# Editing a nanobody against ferrous iron transport protein A

The target is ferrous iron transport protein A from Chloroflexota.

Target sequence: MMTGQTTLDQLQPGVKARVISLANTGTERRRFMDLGILPGARIEVELQNPLGDPTAYRIRGAVIALRREQANQIAITMEEETERQ

Starting nanobody, numbered sequentially rather than by an antibody scheme: QLQLVESGGGLVQAGGSMRLSCAASGSVSNDFSGWHRQAPGKQRELVAAIRGGKTKYDDSVKGRFTISRDNTKNTVYLQMNSLKVEDTAVYYCARIVIDGGDGDLYWGQGTQVTVSS

Predicted complex (target, then binder):
């Protein structure tokens, strides 16, 4: 088991992760949970912003763009990079 | 719902120049704008990005391509100089717009750029 808990803003393209918890509050937290950002959900980078902010993420079939300050409140655990062949 | 309209693509000889435009259908924040391309048999890849006063380019186009924006027209441009056959691809603009909390990712329809030798 890796000790690699980190935050969503650290997730790189091609690396799959699972949500551990959300520290976001209020309306933001409710909206993220409605979009499926829940403990255990898979999340990936859809479009990385090479200029640092914002980044688009995919959860199930939805795409949501977050600023670093929003994403750094979402704890994740990284899974190994998926390889095919 | 924001719509992106790309224009300016077409056929050009190697060594030539071309300017792509990506106009947005409404007033938008400029949180991220970028150009991506997809060549036959390849995955879509970032070509250039702009946010605020900062830009970033793929190494293969650095020094030849310039991304810029005109906020009064809600338009992002890609000036492509010294074009090579390997620049042949469908070019897509992307924008990330954050309004009031979380944001959305938008793509244009794509415009074909074909560079002949």
């Amino acid at each position: 088991m890796m000790t690699g808990q980190t935050t969503l803003d650290q997730l790189q393209p091609g690396v799959k992760a699972r949500v551990i918890s959300l520290a976001n509050t209020g309306t933001e937290r409710r909206r993220f949970m409605d979009l499926g950002i829940l403990p255990g959900a898979r999340i990936e980078v859809e479009l990385q912003n090479p200029l640092g902010d914002p980044t688009a993420y995919r959860i199930r079939g939805a795409v949501i763009a977050l600023r670093r300050e929003q994403a750094n409140q979402i704890a994740i655990t990284m899974e190994e990079e998926t390889e095919r062949q | 719902q924001l719509q992106l309209v790309e224009s300016g693509g077409g056929l050009v000889q190697a060594g030539g120049s071309m300017r792509l435009s990506c106009a947005a259908s409404g007033s938008v924040s400029n949180d991220f704008s970028g150009w991506h391309r997809q060549a036959p048999g390849k995955q879509r890849e970032l070509v250039a990005a702009i946010r605020g006063g900062k830009t970033k380019y793929d190494d293969s186009v650095k020094g030849r391509f310039t991304i810029s924006r005109d906020n009064t027209k809600n338009t992002v441009y890609l000036q492509m100089n010294s074009l090579k056959v390997e620049d042949t691809a469908v070019y897509y603009c992307a924008r990330i717009v954050i309004d009031g909390g979380d944001g959305d990712l938008y793509w244009g329809q794509g415009t074909q750029v074909t560079v002949s030798s």

All structures and binding effects described here are computed predictions, and none has been measured.

Round 1. D102V is favored by the calculation and becomes the current lead. In the binder's CDR3 loop, Asp102 forms a salt bridge with target Arg31 and rests against target Ile64. Valine trades these for contacts with the target's Phe32 and Leu35, on a helix, and Leu66, on a strand. A small nonpolar side chain suits this hydrophobic patch, and covering it appears to be worth more than the charge pair. Binder Ile96 also loses contact with target Leu47.

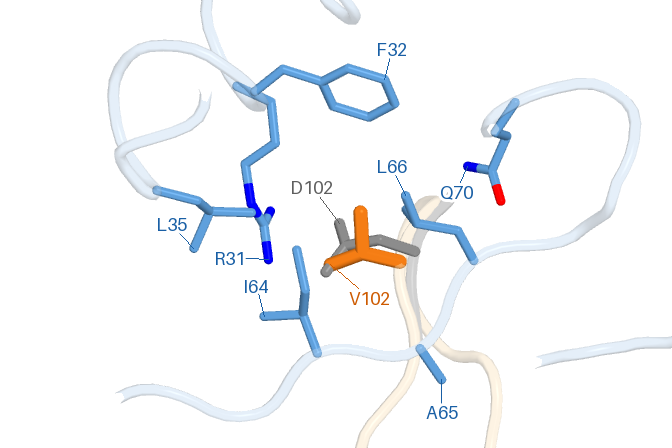
D102V is shown with the old side chain in gray, the new one in orange and target residues in blue, including Arg31, Phe32, Leu35 and Leu66. Dashes in these pictures mark polar contacts in a single prediction; some don't hold up in repeat predictions, and the text doesn't count them.

Round 2. T55K+G103I is strongly disfavored. In the current lead, Thr55 of CDR2 only grazes target Leu51, while Gly103 of CDR3 forms a backbone-to-backbone hydrogen bond with target Ala65. The variant has no reliable predicted binding position. Isoleucine may crowd the close approach of the backbones, but the effects of the edits cannot be separated here.

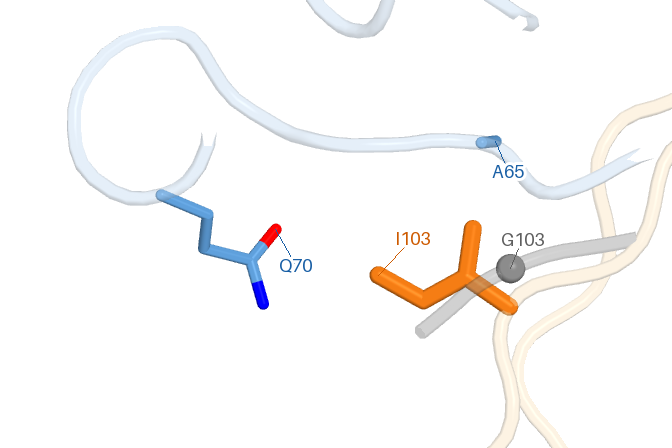
G103I is shown beside target Ala65 and Gln70.

Round 3. The calculation strongly disfavors L105S. Leu105, in CDR3, lies against a nonpolar strand surface formed by the target's Leu47, Ala56 and Val63. With serine there, no convincing complex emerges. The likely reason is that a short, polar side chain cannot cover this surface as leucine does.

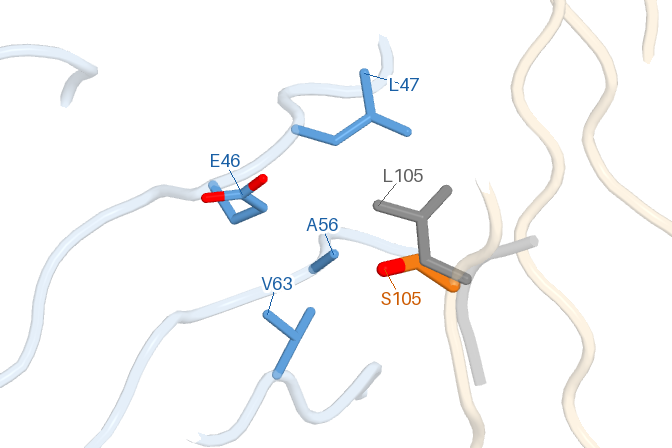
L105S appears with target Glu46, Leu47, Ala56 and Val63.

Round 4. D104E is disfavored, so Asp104 stays. This CDR3 aspartate only brushes target Ala65. Glutamate keeps the charge and reaches farther, lightly touching target Val63 too, while binder Phe32 gains contact with target Pro50. These small changes do not explain the setback.

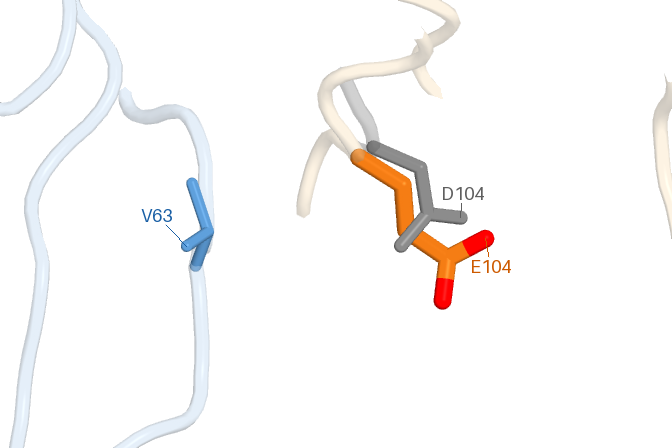
D104E is drawn next to target Val63.

Round 5. I96L+V102D comes out strongly disfavored. In the current lead, Ile96 of CDR3 sits against target Pro54 and Val102 covers the hydrophobic patch, but the variant cannot be placed with confidence. Restoring Asp102 presumably gives back the gain of round 1. Yet the starting design does form a modelled interface with that aspartate, which suggests that leucine's different branching at position 96 also hurts.

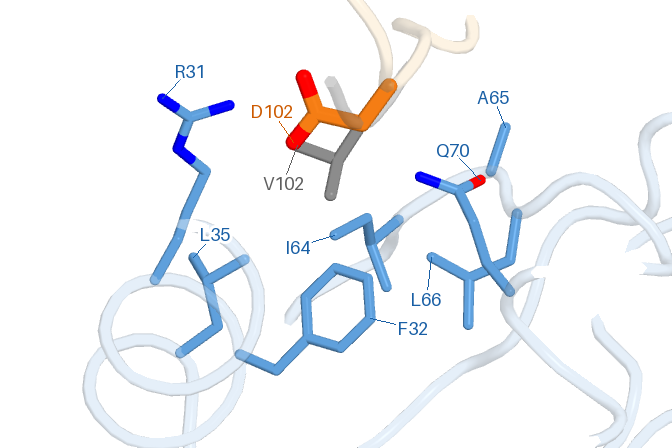
V102D is shown among target residues including Arg31, Phe32, Leu35 and Leu66.

Round 6. R51W is heavily disfavored by the calculation. Arg51, in CDR2, leans on Leu51 and Asp53 of a target loop and donates a hydrogen bond to the backbone of that aspartate. The tryptophan variant yields no dependable structure of the complex. Its broad, rigid ring may be unable to fit beside the loop while keeping the bond.

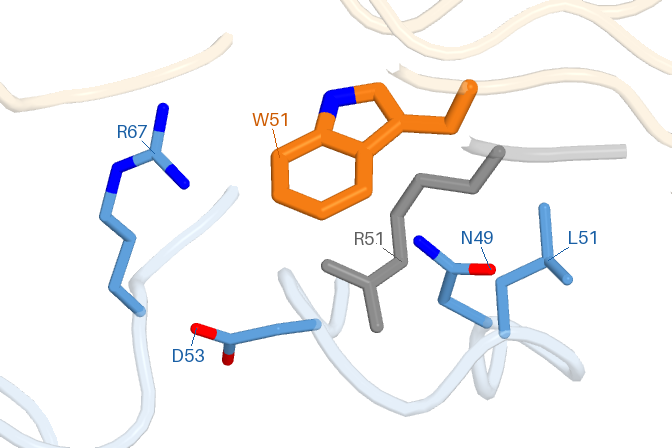
R51W appears with target Asn49, Leu51, Asp53 and Arg67.

Round 7. For R51L+L105D, the result is a strongly disfavored design with no clear binding arrangement. Leucine at binder position 51 has no side-chain donor for the backbone of target Asp53. Aspartate at 105 brings a charge to the nonpolar surface of target Leu47, Ala56 and Val63. Either edit could account for the loss.

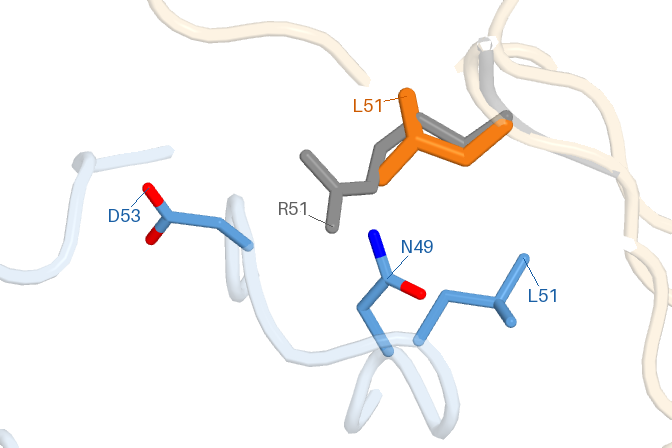
R51L is laid onto the earlier design's pose, near target Asn49, Leu51 and Asp53.

Round 8. The calculation disfavors F32W. The binder's Phe32, in CDR1, rests against target Leu47 and Asn49. Tryptophan keeps those contacts and adds a hydrogen bond to Asn49, but binder Arg51 loses its contact with target Leu51. The larger ring may disturb neighboring packing by more than the new bond repays.

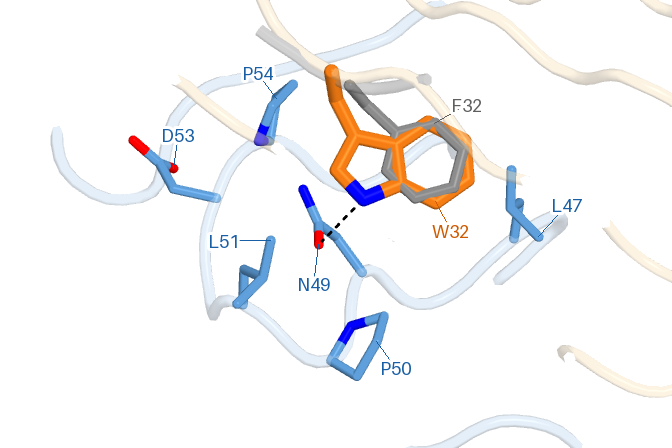
F32W is shown with target residues including Leu47, Asn49, Pro50 and Leu51.

Round 9. R51N is favored and joins D102V in the current lead. Asparagine in this CDR2 position still touches target Leu51 and still hydrogen bonds to the backbone of target Asp53, although it gives up arginine's packing against that residue. The bond therefore seems to matter more than length or positive charge. A shorter side chain may supply it with less flexibility to lose on binding.

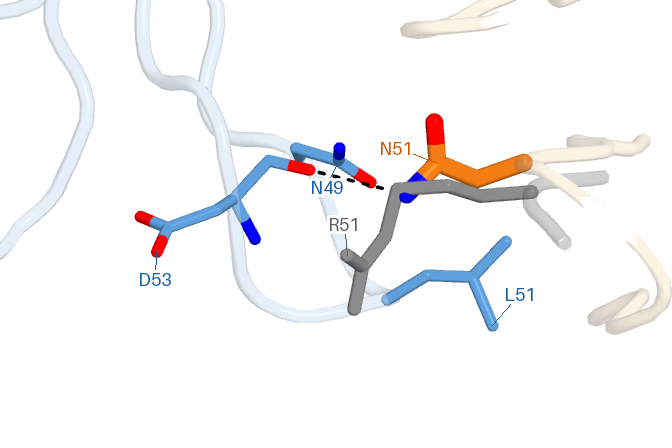
R51N is drawn beside target Asn49, Leu51 and Asp53.

Round 10. I96A is disfavored by a wide margin. Alanine removes most of the CDR3 side chain that meets target Pro54, and the prediction no longer settles on a complex. Isoleucine's contact looks modest, but its bulk may both cover the proline ring and support the shape of CDR3.

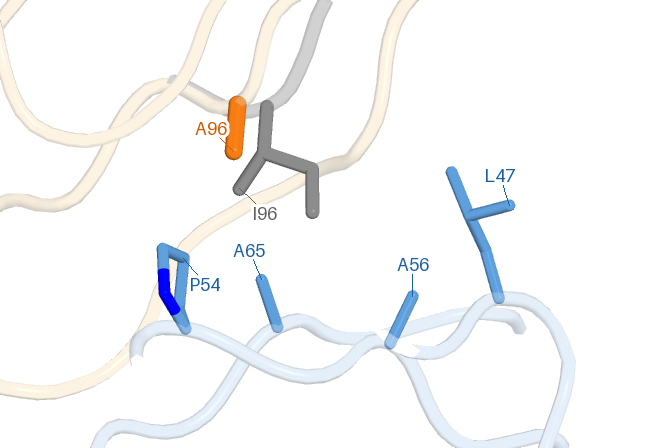
I96A appears with target Leu47, Pro54, Ala56 and Ala65.

Round 11. I96T+G103I is strongly disfavored, with no trustworthy placement on the target. Threonine keeps isoleucine's branching at position 96 but is smaller and brings a hydroxyl toward target Pro54. Isoleucine at 103 adds bulk where CDR3 bonds to the backbone of target Ala65. Both are plausible liabilities, and this pair does not distinguish them.

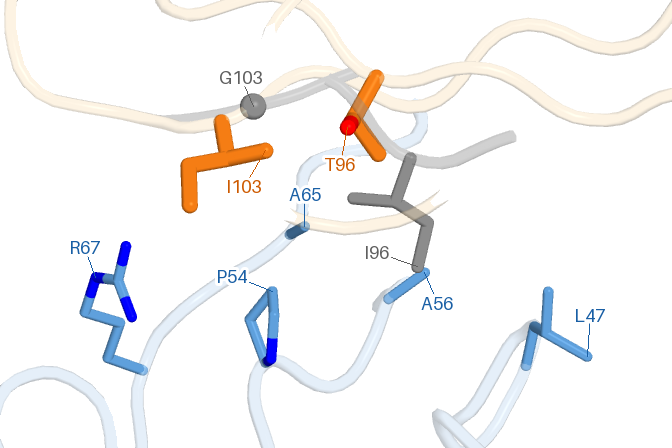
I96T+G103I is shown with target Leu47, Pro54, Ala56, Ala65 and Arg67.

Round 12. F32L proves strongly disfavored. A complex is still predicted, and leucine in this CDR1 position still meets target Asn49, but it no longer reaches target Leu47. Taken with round 8, this suggests a close match of size and shape: leucine covers too little, tryptophan takes too much room, and phenylalanine fits.

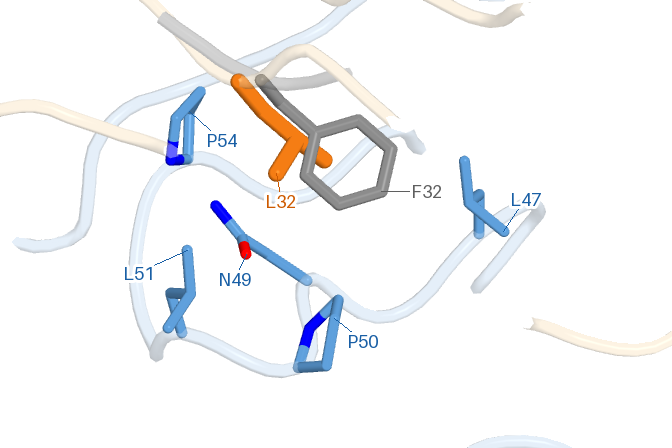
F32L is drawn with target Leu47, Asn49, Pro50, Leu51 and Pro54.

Round 13. The calculation favors G52D+G101Y, and both edits enter the current lead. Position 52, in CDR2, makes no lasting target contact as either glycine or aspartate. In CDR3, the backbone hydrogen bond from Gly101 to target Gln70 gives way to tyrosine packing against the target's helical residues Glu28, Arg31 and Gln70. Next door, the backbone of binder Gly100 gains a hydrogen bond to target Arg67. The visible changes cluster around Tyr101, but neither edit is tested alone, so the credit belongs to the pair.

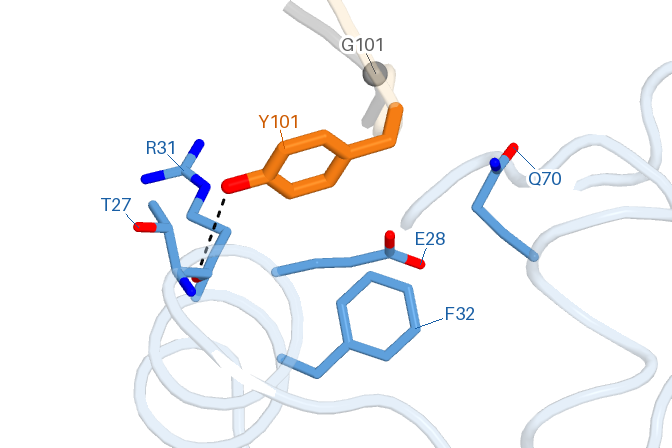
G101Y appears with target Thr27, Glu28, Arg31, Phe32 and Gln70.

Round 14. G103T is sharply disfavored, and its binding position is left uncertain. Here Gly103 changes alone, so this CDR3 substitution is enough to cause the loss. A branched side chain probably obstructs the backbone hydrogen bond with target Ala65, or prevents a loop conformation that glycine adopts easily.

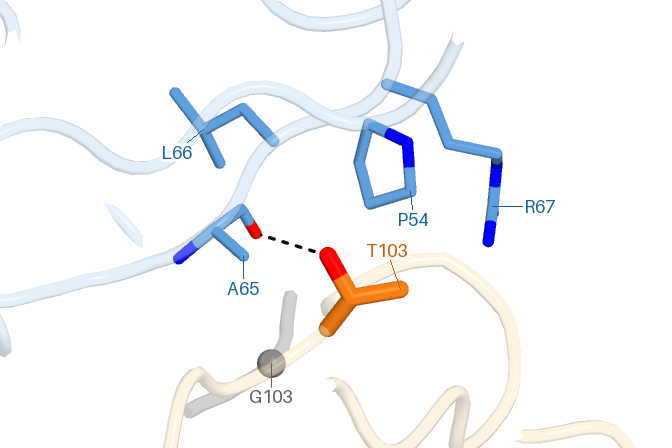
G103T is shown beside target Pro54, Ala65, Leu66 and Arg67.

Round 15. The calculation heavily disfavors I96E. Glutamate puts a negative charge where CDR3 has a nonpolar contact with target Pro54, and no credible complex results. Shielding a charge from water without a partner is costly, which could explain the outcome and fits the apparent need for isoleucine's hydrophobic shape.

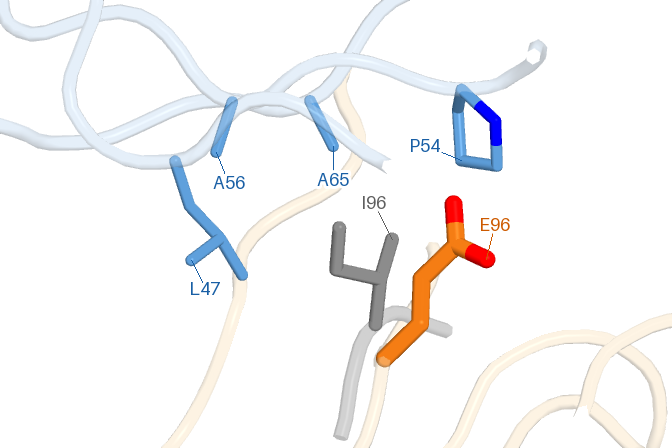
I96E is laid onto the earlier design's pose, with target Leu47, Pro54, Ala56 and Ala65.

Round 16. T55M is essentially neutral, and the current lead keeps Thr55. Methionine, like threonine, only skims target Leu51, so the longer CDR2 side chain finds nothing more to hold. Elsewhere, binder Tyr101 loses its contact with target Gln70 at no evident net cost.

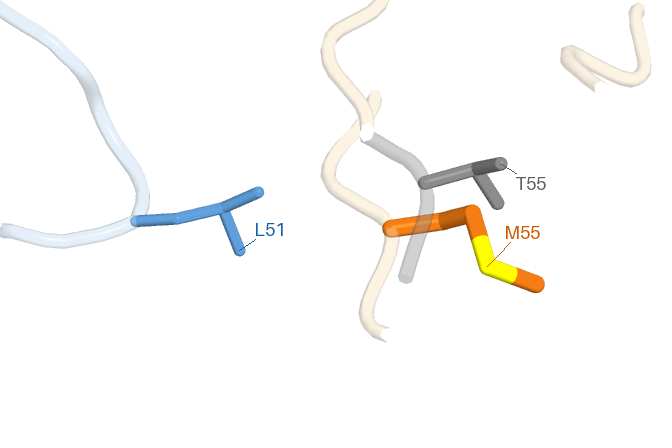
T55M is drawn next to target Leu51.

Round 17. Y101Q is neither favored nor disfavored, so Tyr101 stays. Glutamine in this CDR3 position keeps the contacts with target Glu28 and Gln70 but loses Arg31, while binder Val102 shifts from target Leu66 to Ile64. An aromatic ring appears unnecessary here, since a long polar side chain serves about as well among these polar neighbors.

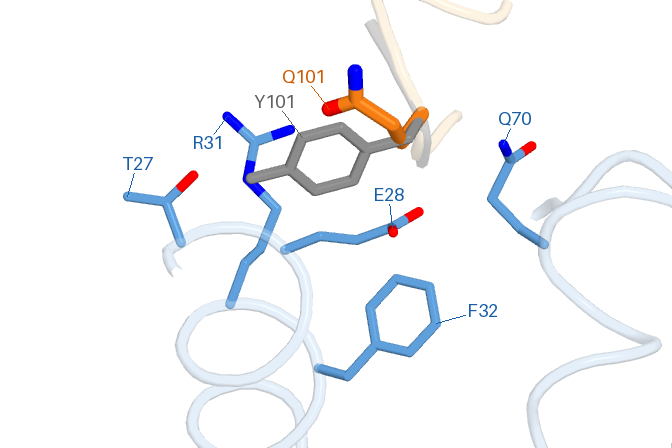
Y101Q appears with target Thr27, Glu28, Arg31, Phe32 and Gln70.

Round 18. G103V is strongly disfavored by the calculation, which finds no well-defined complex. Valine resembles threonine in shape but is nonpolar, and it fares just as poorly. That points to bulk or backbone geometry, more than polarity, as the problem where CDR3 meets target Ala65.

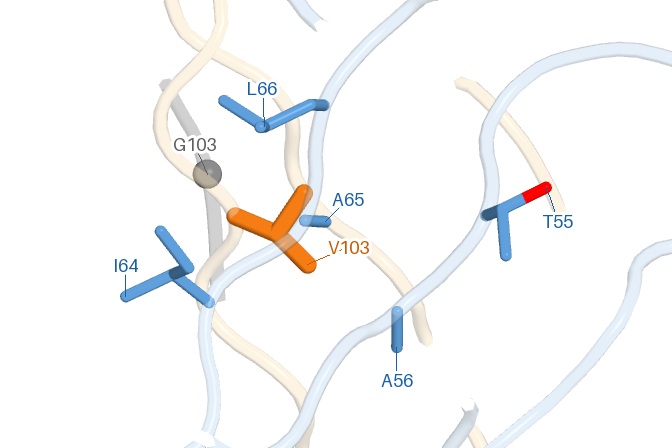
G103V is laid onto the earlier design's pose, near target residues including Ile64, Ala65 and Leu66.

The best design overall carries R51N+G52D+G101Y+D102V. The calculation strongly favors it over the starting nanobody and predicts its interface with confidence.

Final sequence: QLQLVESGGGLVQAGGSMRLSCAASGSVSNDFSGWHRQAPGKQRELVAAINDGKTKYDDSVKGRFTISRDNTKNTVYLQMNSLKVEDTAVYYCARIVIDGYVGDLYWGQGTQVTVSS

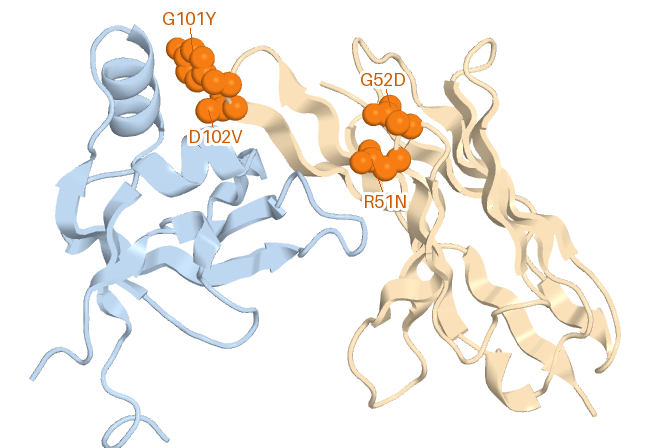
The whole final complex is shown with the target in pale blue, the binder in pale orange and the side chains that differ from the start as orange spheres.

What does this target want from a binder? The predictions favor well-fitted nonpolar side chains on its hydrophobic surfaces. Binder Val102 covers the patch formed by target Phe32, Leu35 and Leu66, and is preferred to a salt-bridging aspartate. Binder Leu105 covers target Leu47, Ala56 and Val63, with the binder's Phe32 and framework residues His36 and Trp107 also gathering around Leu47. Binder Ile96 and Ile98 meet target Pro54, while binder Leu46, Ala49 and Lys56 meet target Pro50.

Among polar contacts, the predictions favor a compact hydrogen bond donor, asparagine, at binder position 51 for the backbone of target Asp53, and glycine at 103 for backbone pairing with target Ala65. Target Arg67 is held by a salt bridge from binder Asp31 and a backbone hydrogen bond from Gly100, though neither position is varied. Binder position 101 accepts tyrosine or glutamine about equally, and position 55 accepts threonine or methionine.

The changes to avoid in the binder, according to the predictions, are branched side chains at 103, a small or charged replacement for Ile96, a small polar residue at 105, tryptophan at 51, glutamate at 104, and either leucine or tryptophan in place of Phe32. On this surface, the calculation tends to favor a close fit over an extra hydrogen bond or charge pair that comes at the expense of packing.